Biochemist: The target is an MPN domain-containing protein from Nitrospirota.

Its sequence: MGSLTMSIVHPREVFKPLILMNAGAWICAHNHPSGDPTPSQEDRVLTSRLRQGADLLGITLLDHLILTDARCYSFADQGWPGA

The starting minibinder: QKEEIKELLKLIFPGFDADDDSIIKKIIKVLKKVYKAFKDIKDEEERDKKFKKYMKKKLSKSKEIVKFMKKGGAQIVISPNSFKKLVKLIEKNQ

Structural biologist: All structures and binding effects here are predictions, not measurements, and may be mistaken.

Biochemist: What does L8->V/M69->S/A74->I do to the binder?

Structural biologist: It ranks far worse. Binder M69, in helix 4, originally rests against target A29, H30, N31 and L67, while L8 and A74 only graze the target. Serine may be too small to replace it, but no reliable pose emerges to separate the substitutions.

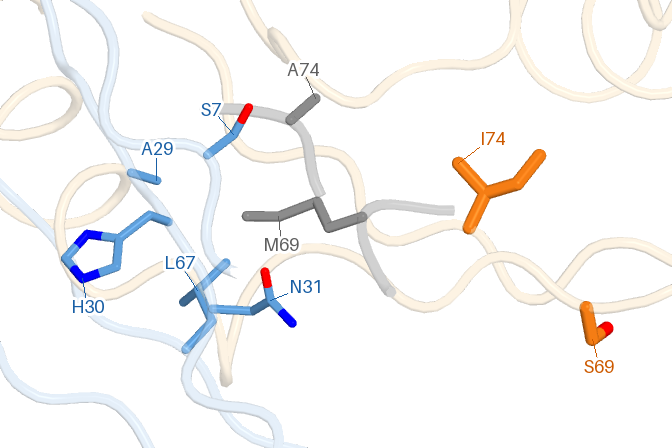
M69->S/A74->I overlaid on the earlier pose, with old side chains gray, new ones orange, and target S7, A29, H30, N31 and L67 blue. Here and below, any dashes link polar atoms that lie close in one sampled model; only those that persist from model to model count as bonds in the text.

Biochemist: And L59->R, in helix 3?

Structural biologist: A much weaker binder is expected. The leucine meets target L65 and L67, a greasy patch that probably suits a charge poorly. Where the arginine settles is uncertain.

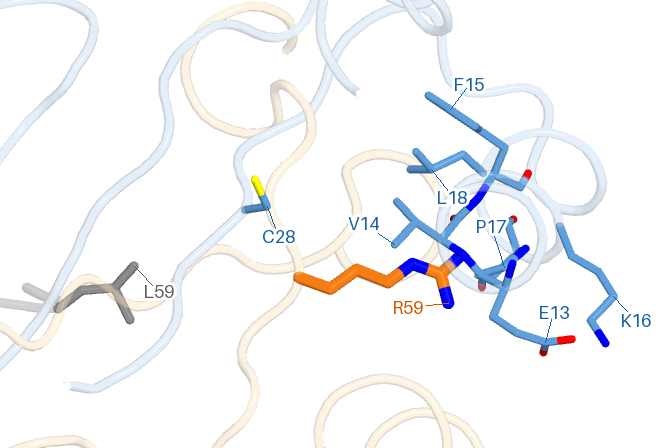
L59->R overlaid on the earlier pose, with target V14, P17 and L18.

Biochemist: What about M69->L?

Structural biologist: It ranks about level, so the starting design remains the incumbent. Leucine keeps target H30 and L67 but gives up A29 and N31, suggesting that a similarly sized hydrophobe suffices.

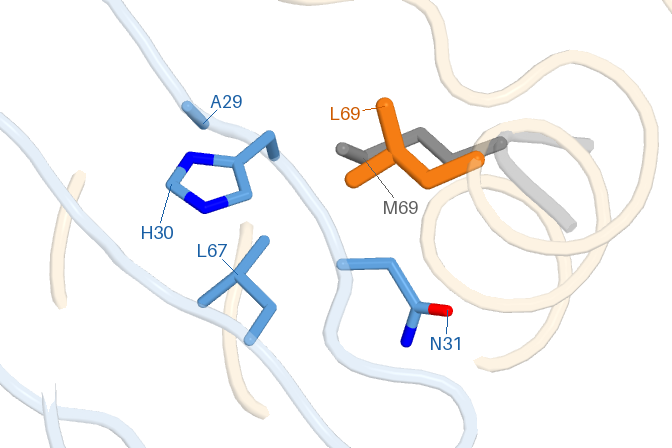
M69->L with target A29, H30, N31 and L67.

Biochemist: How does F51->Y/L59->M/M69->F fare?

Structural biologist: It underperforms badly in silico, with no dependable pose. Binder F51, in helix 3, lies against target I27 and L62. A hydroxyl there could be costly to bury, but two other hydrophobic contacts change too.

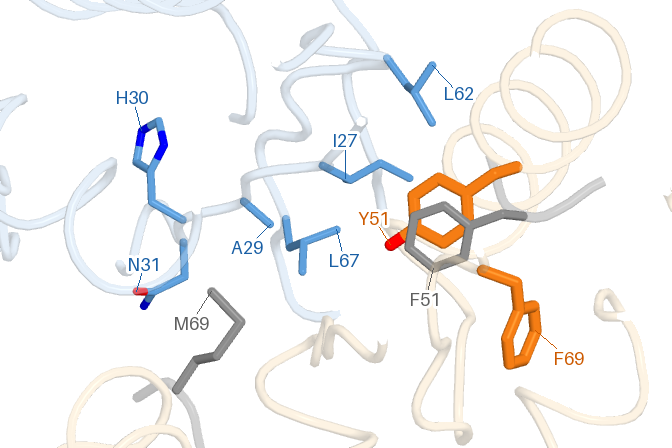
F51->Y/M69->F overlaid on the earlier pose, with target I27, H30, L62 and L67.

Biochemist: And K56->I/Q75->I/I76->M?

Structural biologist: That ranks worse. Isoleucine cannot keep binder K56's salt bridge to target D77. Binder Q75 and I76 originally touch target V9 and A29, respectively, but the new arrangement is unclear, and so is the cause.

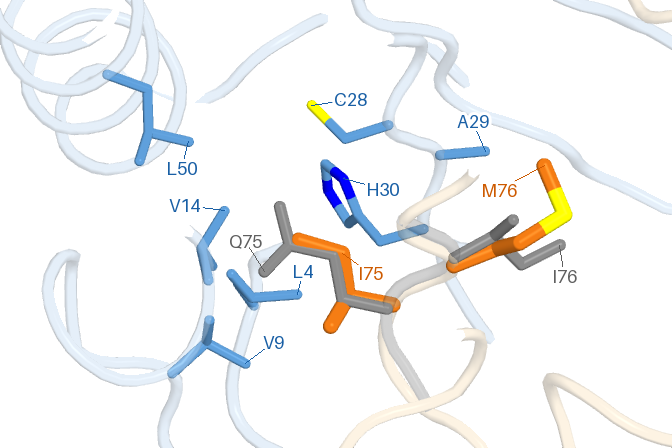
Q75->I/I76->M with target V9, V14 and A29.

Biochemist: What happens with V66->L/M69->R/N81->D?

Structural biologist: Predicted binding is weaker, and the placement is uncertain. Arginine brings charge to methionine's packing site, and aspartate lacks the amide with which binder N81 hydrogen-bonds to the backbone of target N22. Either might matter.

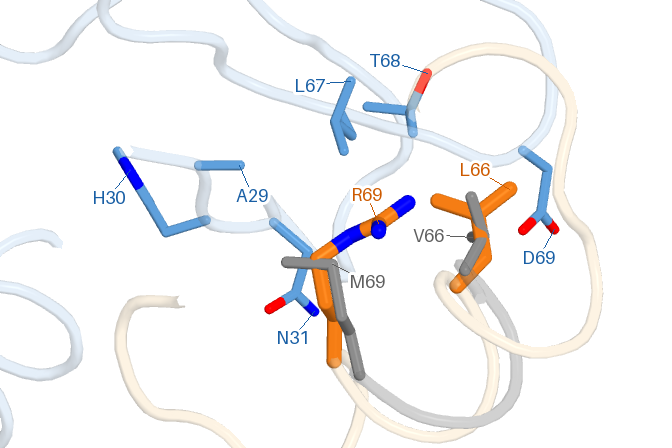
V66->L/M69->R with target H30, L67, T68 and D69.

Biochemist: And L59->K/V66->S?

Structural biologist: This design ranks far worse and cannot be placed reliably. Binder V66 only brushes target T68 and D69, so I suspect the charge at 59, again replacing a leucine that faces two target leucines.

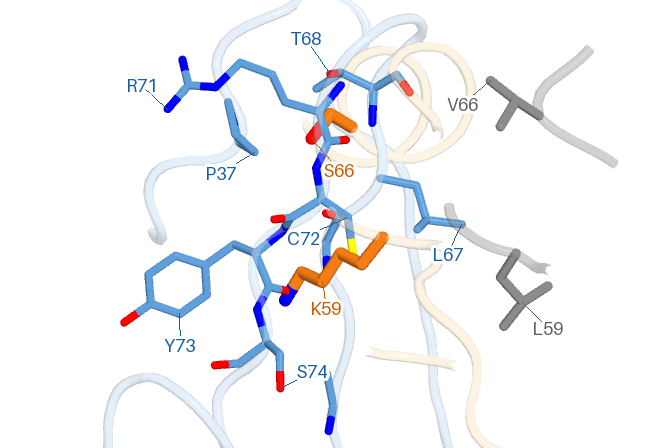
L59->K/V66->S overlaid on the earlier pose, with target L67, T68 and C72.

Biochemist: How about K56->R/A74->S/I76->Q?

Structural biologist: It underperforms in silico. Arginine preserves the charge that pairs with target D77, while glutamine makes the strand's contact with target A29 polar. That may be unfavorable, though there is no trustworthy pose to check.

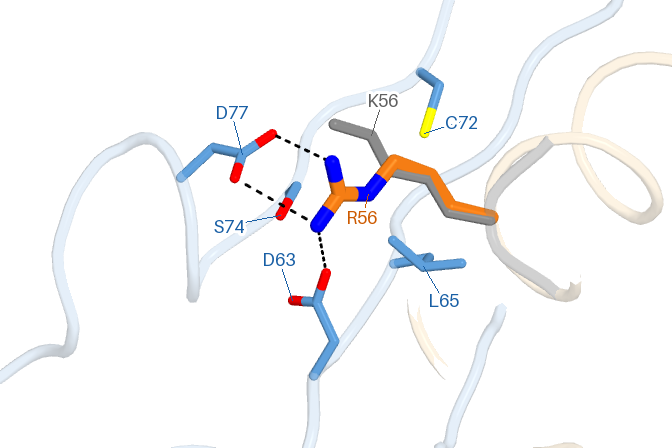
K56->R with target D63, L65, S74 and D77.

Biochemist: What does I76->M do alone?

Structural biologist: It ranks better and becomes the incumbent. Like isoleucine, methionine lies against target A29 and shares a backbone hydrogen bond with it. Elsewhere, binder V66 reaches target D69 and binder N81 bonds to target M21's backbone, while binder M69 loses target N31. An unbranched, flexible side chain may let the interface settle differently.

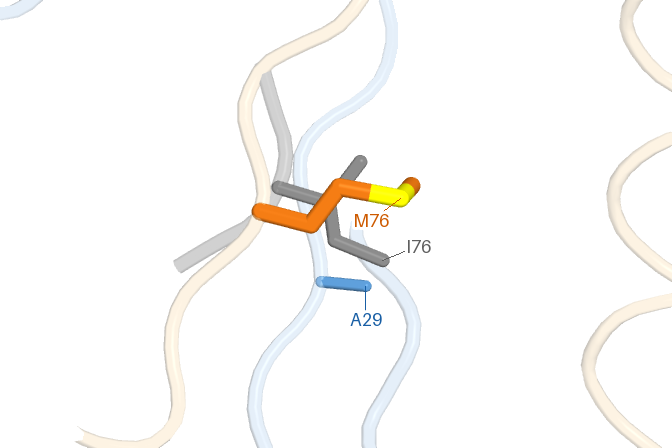
I76->M with target A29.

Biochemist: And F51->M/K52->V on that background?

Structural biologist: It ranks far worse, without a credible pose. Both original residues cover target I27 and L62, and the lysine also reaches target D63. Losing the ring and shortening its neighbor probably leaves that patch poorly covered.

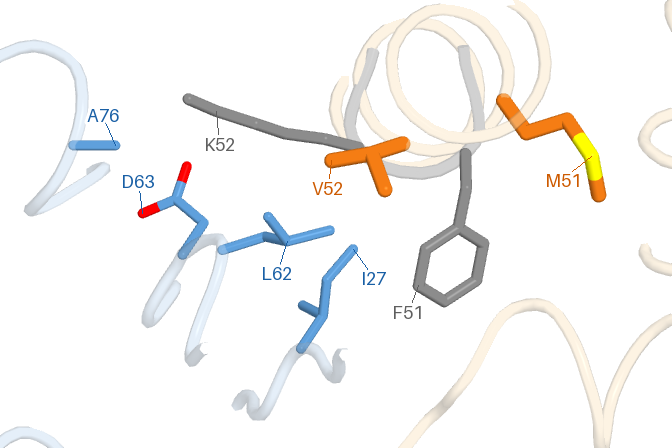
F51->M/K52->V with target I27, L62 and D63.

Biochemist: What about L11->V/K52->H?

Structural biologist: This outperforms the incumbent in silico, and both substitutions carry forward. Histidine retains the contacts with target I27, L62 and D63 and adds a hydrogen bond to D63. In helix 1, valine keeps target P17 but loses M21. The new bond is a plausible cause, though neither substitution is tested alone.

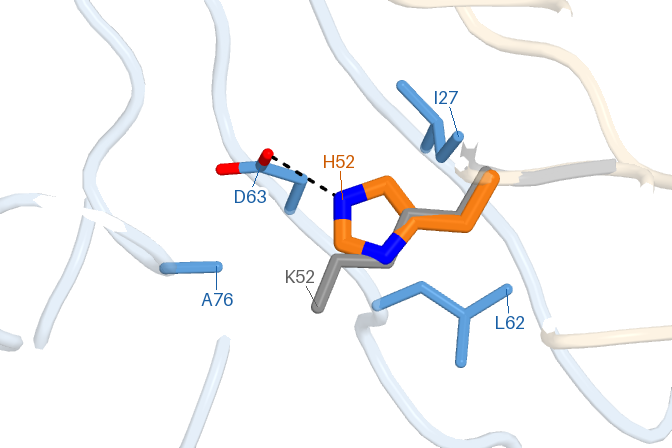
K52->H with target I27, L62 and D63.

Biochemist: And K56->E?

Structural biologist: Expected binding is far weaker. Lysine lies along target L65 and pairs with D77, whereas glutamate puts a negative charge near target D63 and D77. Attraction apparently turns into repulsion.

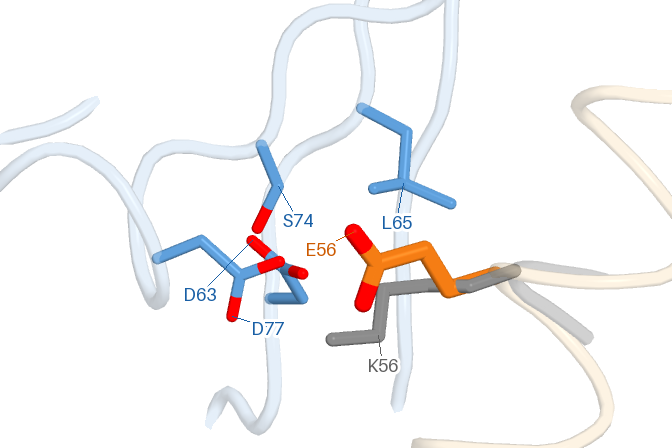
K56->E with target D63, L65 and D77.

Biochemist: How does D48->L/M76->I/N81->L do?

Structural biologist: It ranks worse. Leucine at 81, in helix 5, loses the hydrogen bonds to the backbone of target M21 and N22, and binder residue 48 trades target L62 for A25. The helpful methionine at 76 is also undone, so the cost may be shared.

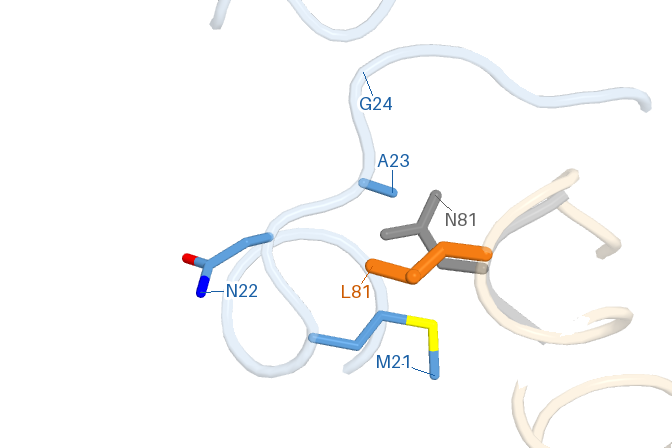
N81->L with target M21, N22 and A23.

Biochemist: And D48->F/M69->T?

Structural biologist: It underperforms heavily in silico. Phenylalanine reaches target I27 and L62, but the pose shifts and binder F51 loses both, perhaps because the rings compete. Threonine touches target N31 in place of methionine's A29, H30 and L67.

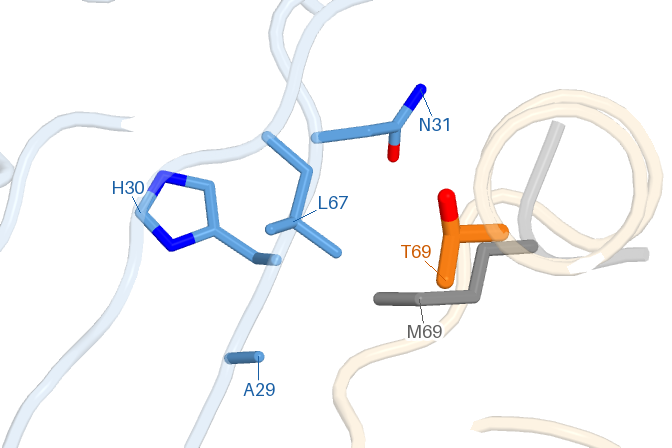
M69->T with target A29, H30, N31 and L67.

Biochemist: What does F51->H do?

Structural biologist: It ranks far worse. The new pose is unresolved, but this lone substitution suggests that a ring is not enough: target I27 and L62 seem to need phenylalanine's larger, nonpolar face.

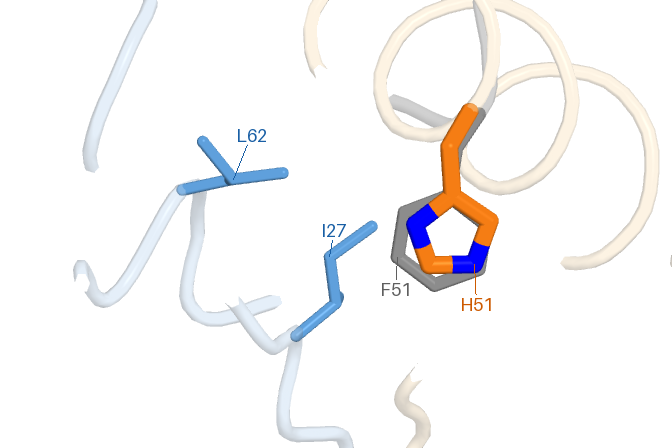
F51->H with target I27 and L62.

Biochemist: And V11->I/Q75->I/S79->L?

Structural biologist: A weaker binder is predicted. The strand appears to slip: binder residue 75 now makes the backbone bond to target A29, residue 79 pairs with target G24 and A25, and binder M76 moves onto target V14, P17 and L18. Meanwhile, binder residues 11, 52 and 59 lose target P17, I27 and L67, respectively.

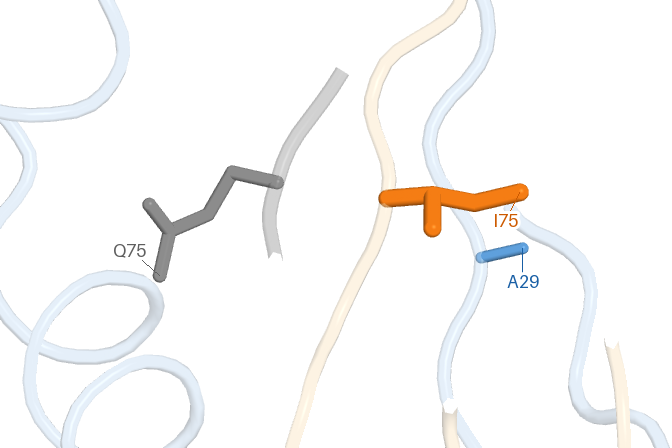
Q75->I with target A29, the old binder overlaid on the new pose.

Biochemist: What about H52->N/S60->G/A74->R?

Structural biologist: That ranks far worse. Asparagine hydrogen-bonds to target L62's backbone instead of D63, glycine loses target C72, and residue 74 loses its backbone bond to target N31. A new salt bridge from binder K56 to target D63 apparently cannot compensate.

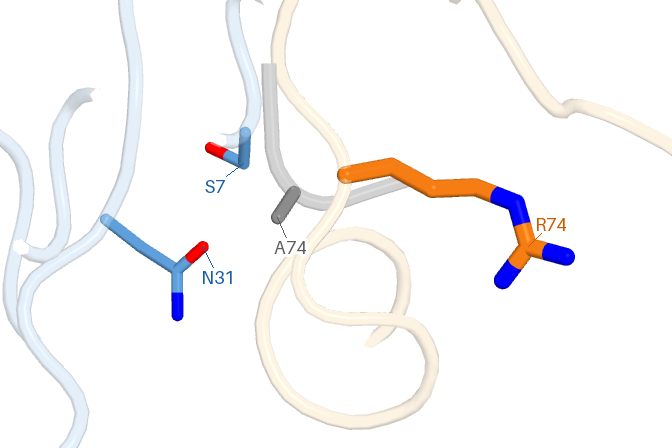
A74->R with target S7 and N31.

Biochemist: And P14->L/I78->V/F83->I?

Structural biologist: It outperforms the incumbent by a wide margin in silico and replaces it. In a loop where proline made no lasting contact, leucine reaches target V9 and V14. Valine keeps the strand's backbone bond to target I27 and adds packing there, while residue 83 stays off the interface. Binder F51 gains target W26, and binder K70 swaps its salt bridge with target D69 for contacts with N31 and P33. Broader hydrophobic coverage probably helps, but no single substitution can be credited.

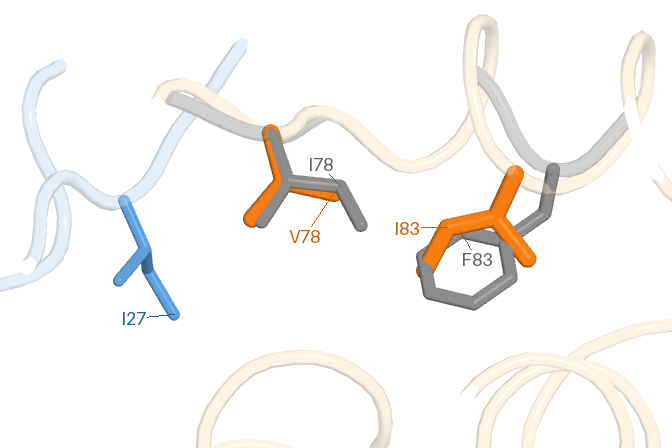
I78->V/F83->I with target I27.

Biochemist: Which design is best overall?

Structural biologist: That one, which ranks far better than the start and carries L11->V/P14->L/K52->H/I76->M/I78->V/F83->I.

Its sequence: QKEEIKELLKVIFLGFDADDDSIIKKIIKVLKKVYKAFKDIKDEEERDKKFHKYMKKKLSKSKEIVKFMKKGGAQMVVSPNSIKKLVKLIEKNQ

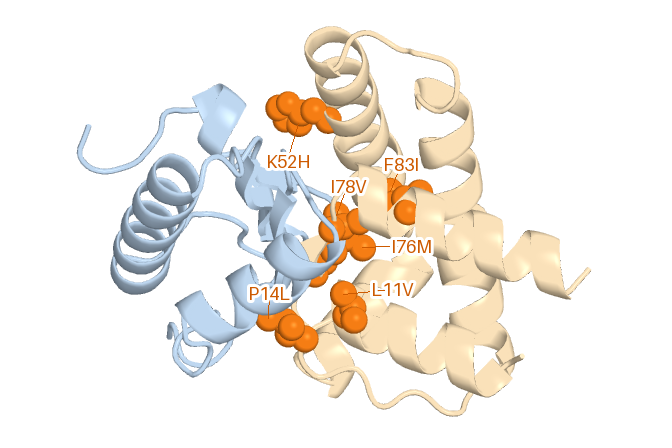
The whole final complex, target pale blue and binder pale orange, with side chains that differ from the start as orange spheres.

Biochemist: So what does this target want from a binder?

Structural biologist: The predictions favor a strand paired through its backbone with target I27 and A29, surrounded by hydrophobic packing. On the binder, that means methionine at 76, phenylalanine at 51, leucine at 59, and methionine or leucine at 69. The best design also sets V77 against target V14, L18 and W26, and L14 against target V9 and V14.

Among polar contacts, they favor lysine at 56 facing target D77 and, less certainly, histidine at 52 bonding to target D63 and asparagine at 81 bonding to the backbone of target M21 and N22. They argue against a negative charge at 56, a positive one at 59 and a polar ring at 51. Combined substitutions also caution against small or charged residues at 69, and against changes that shift the strand's pairing.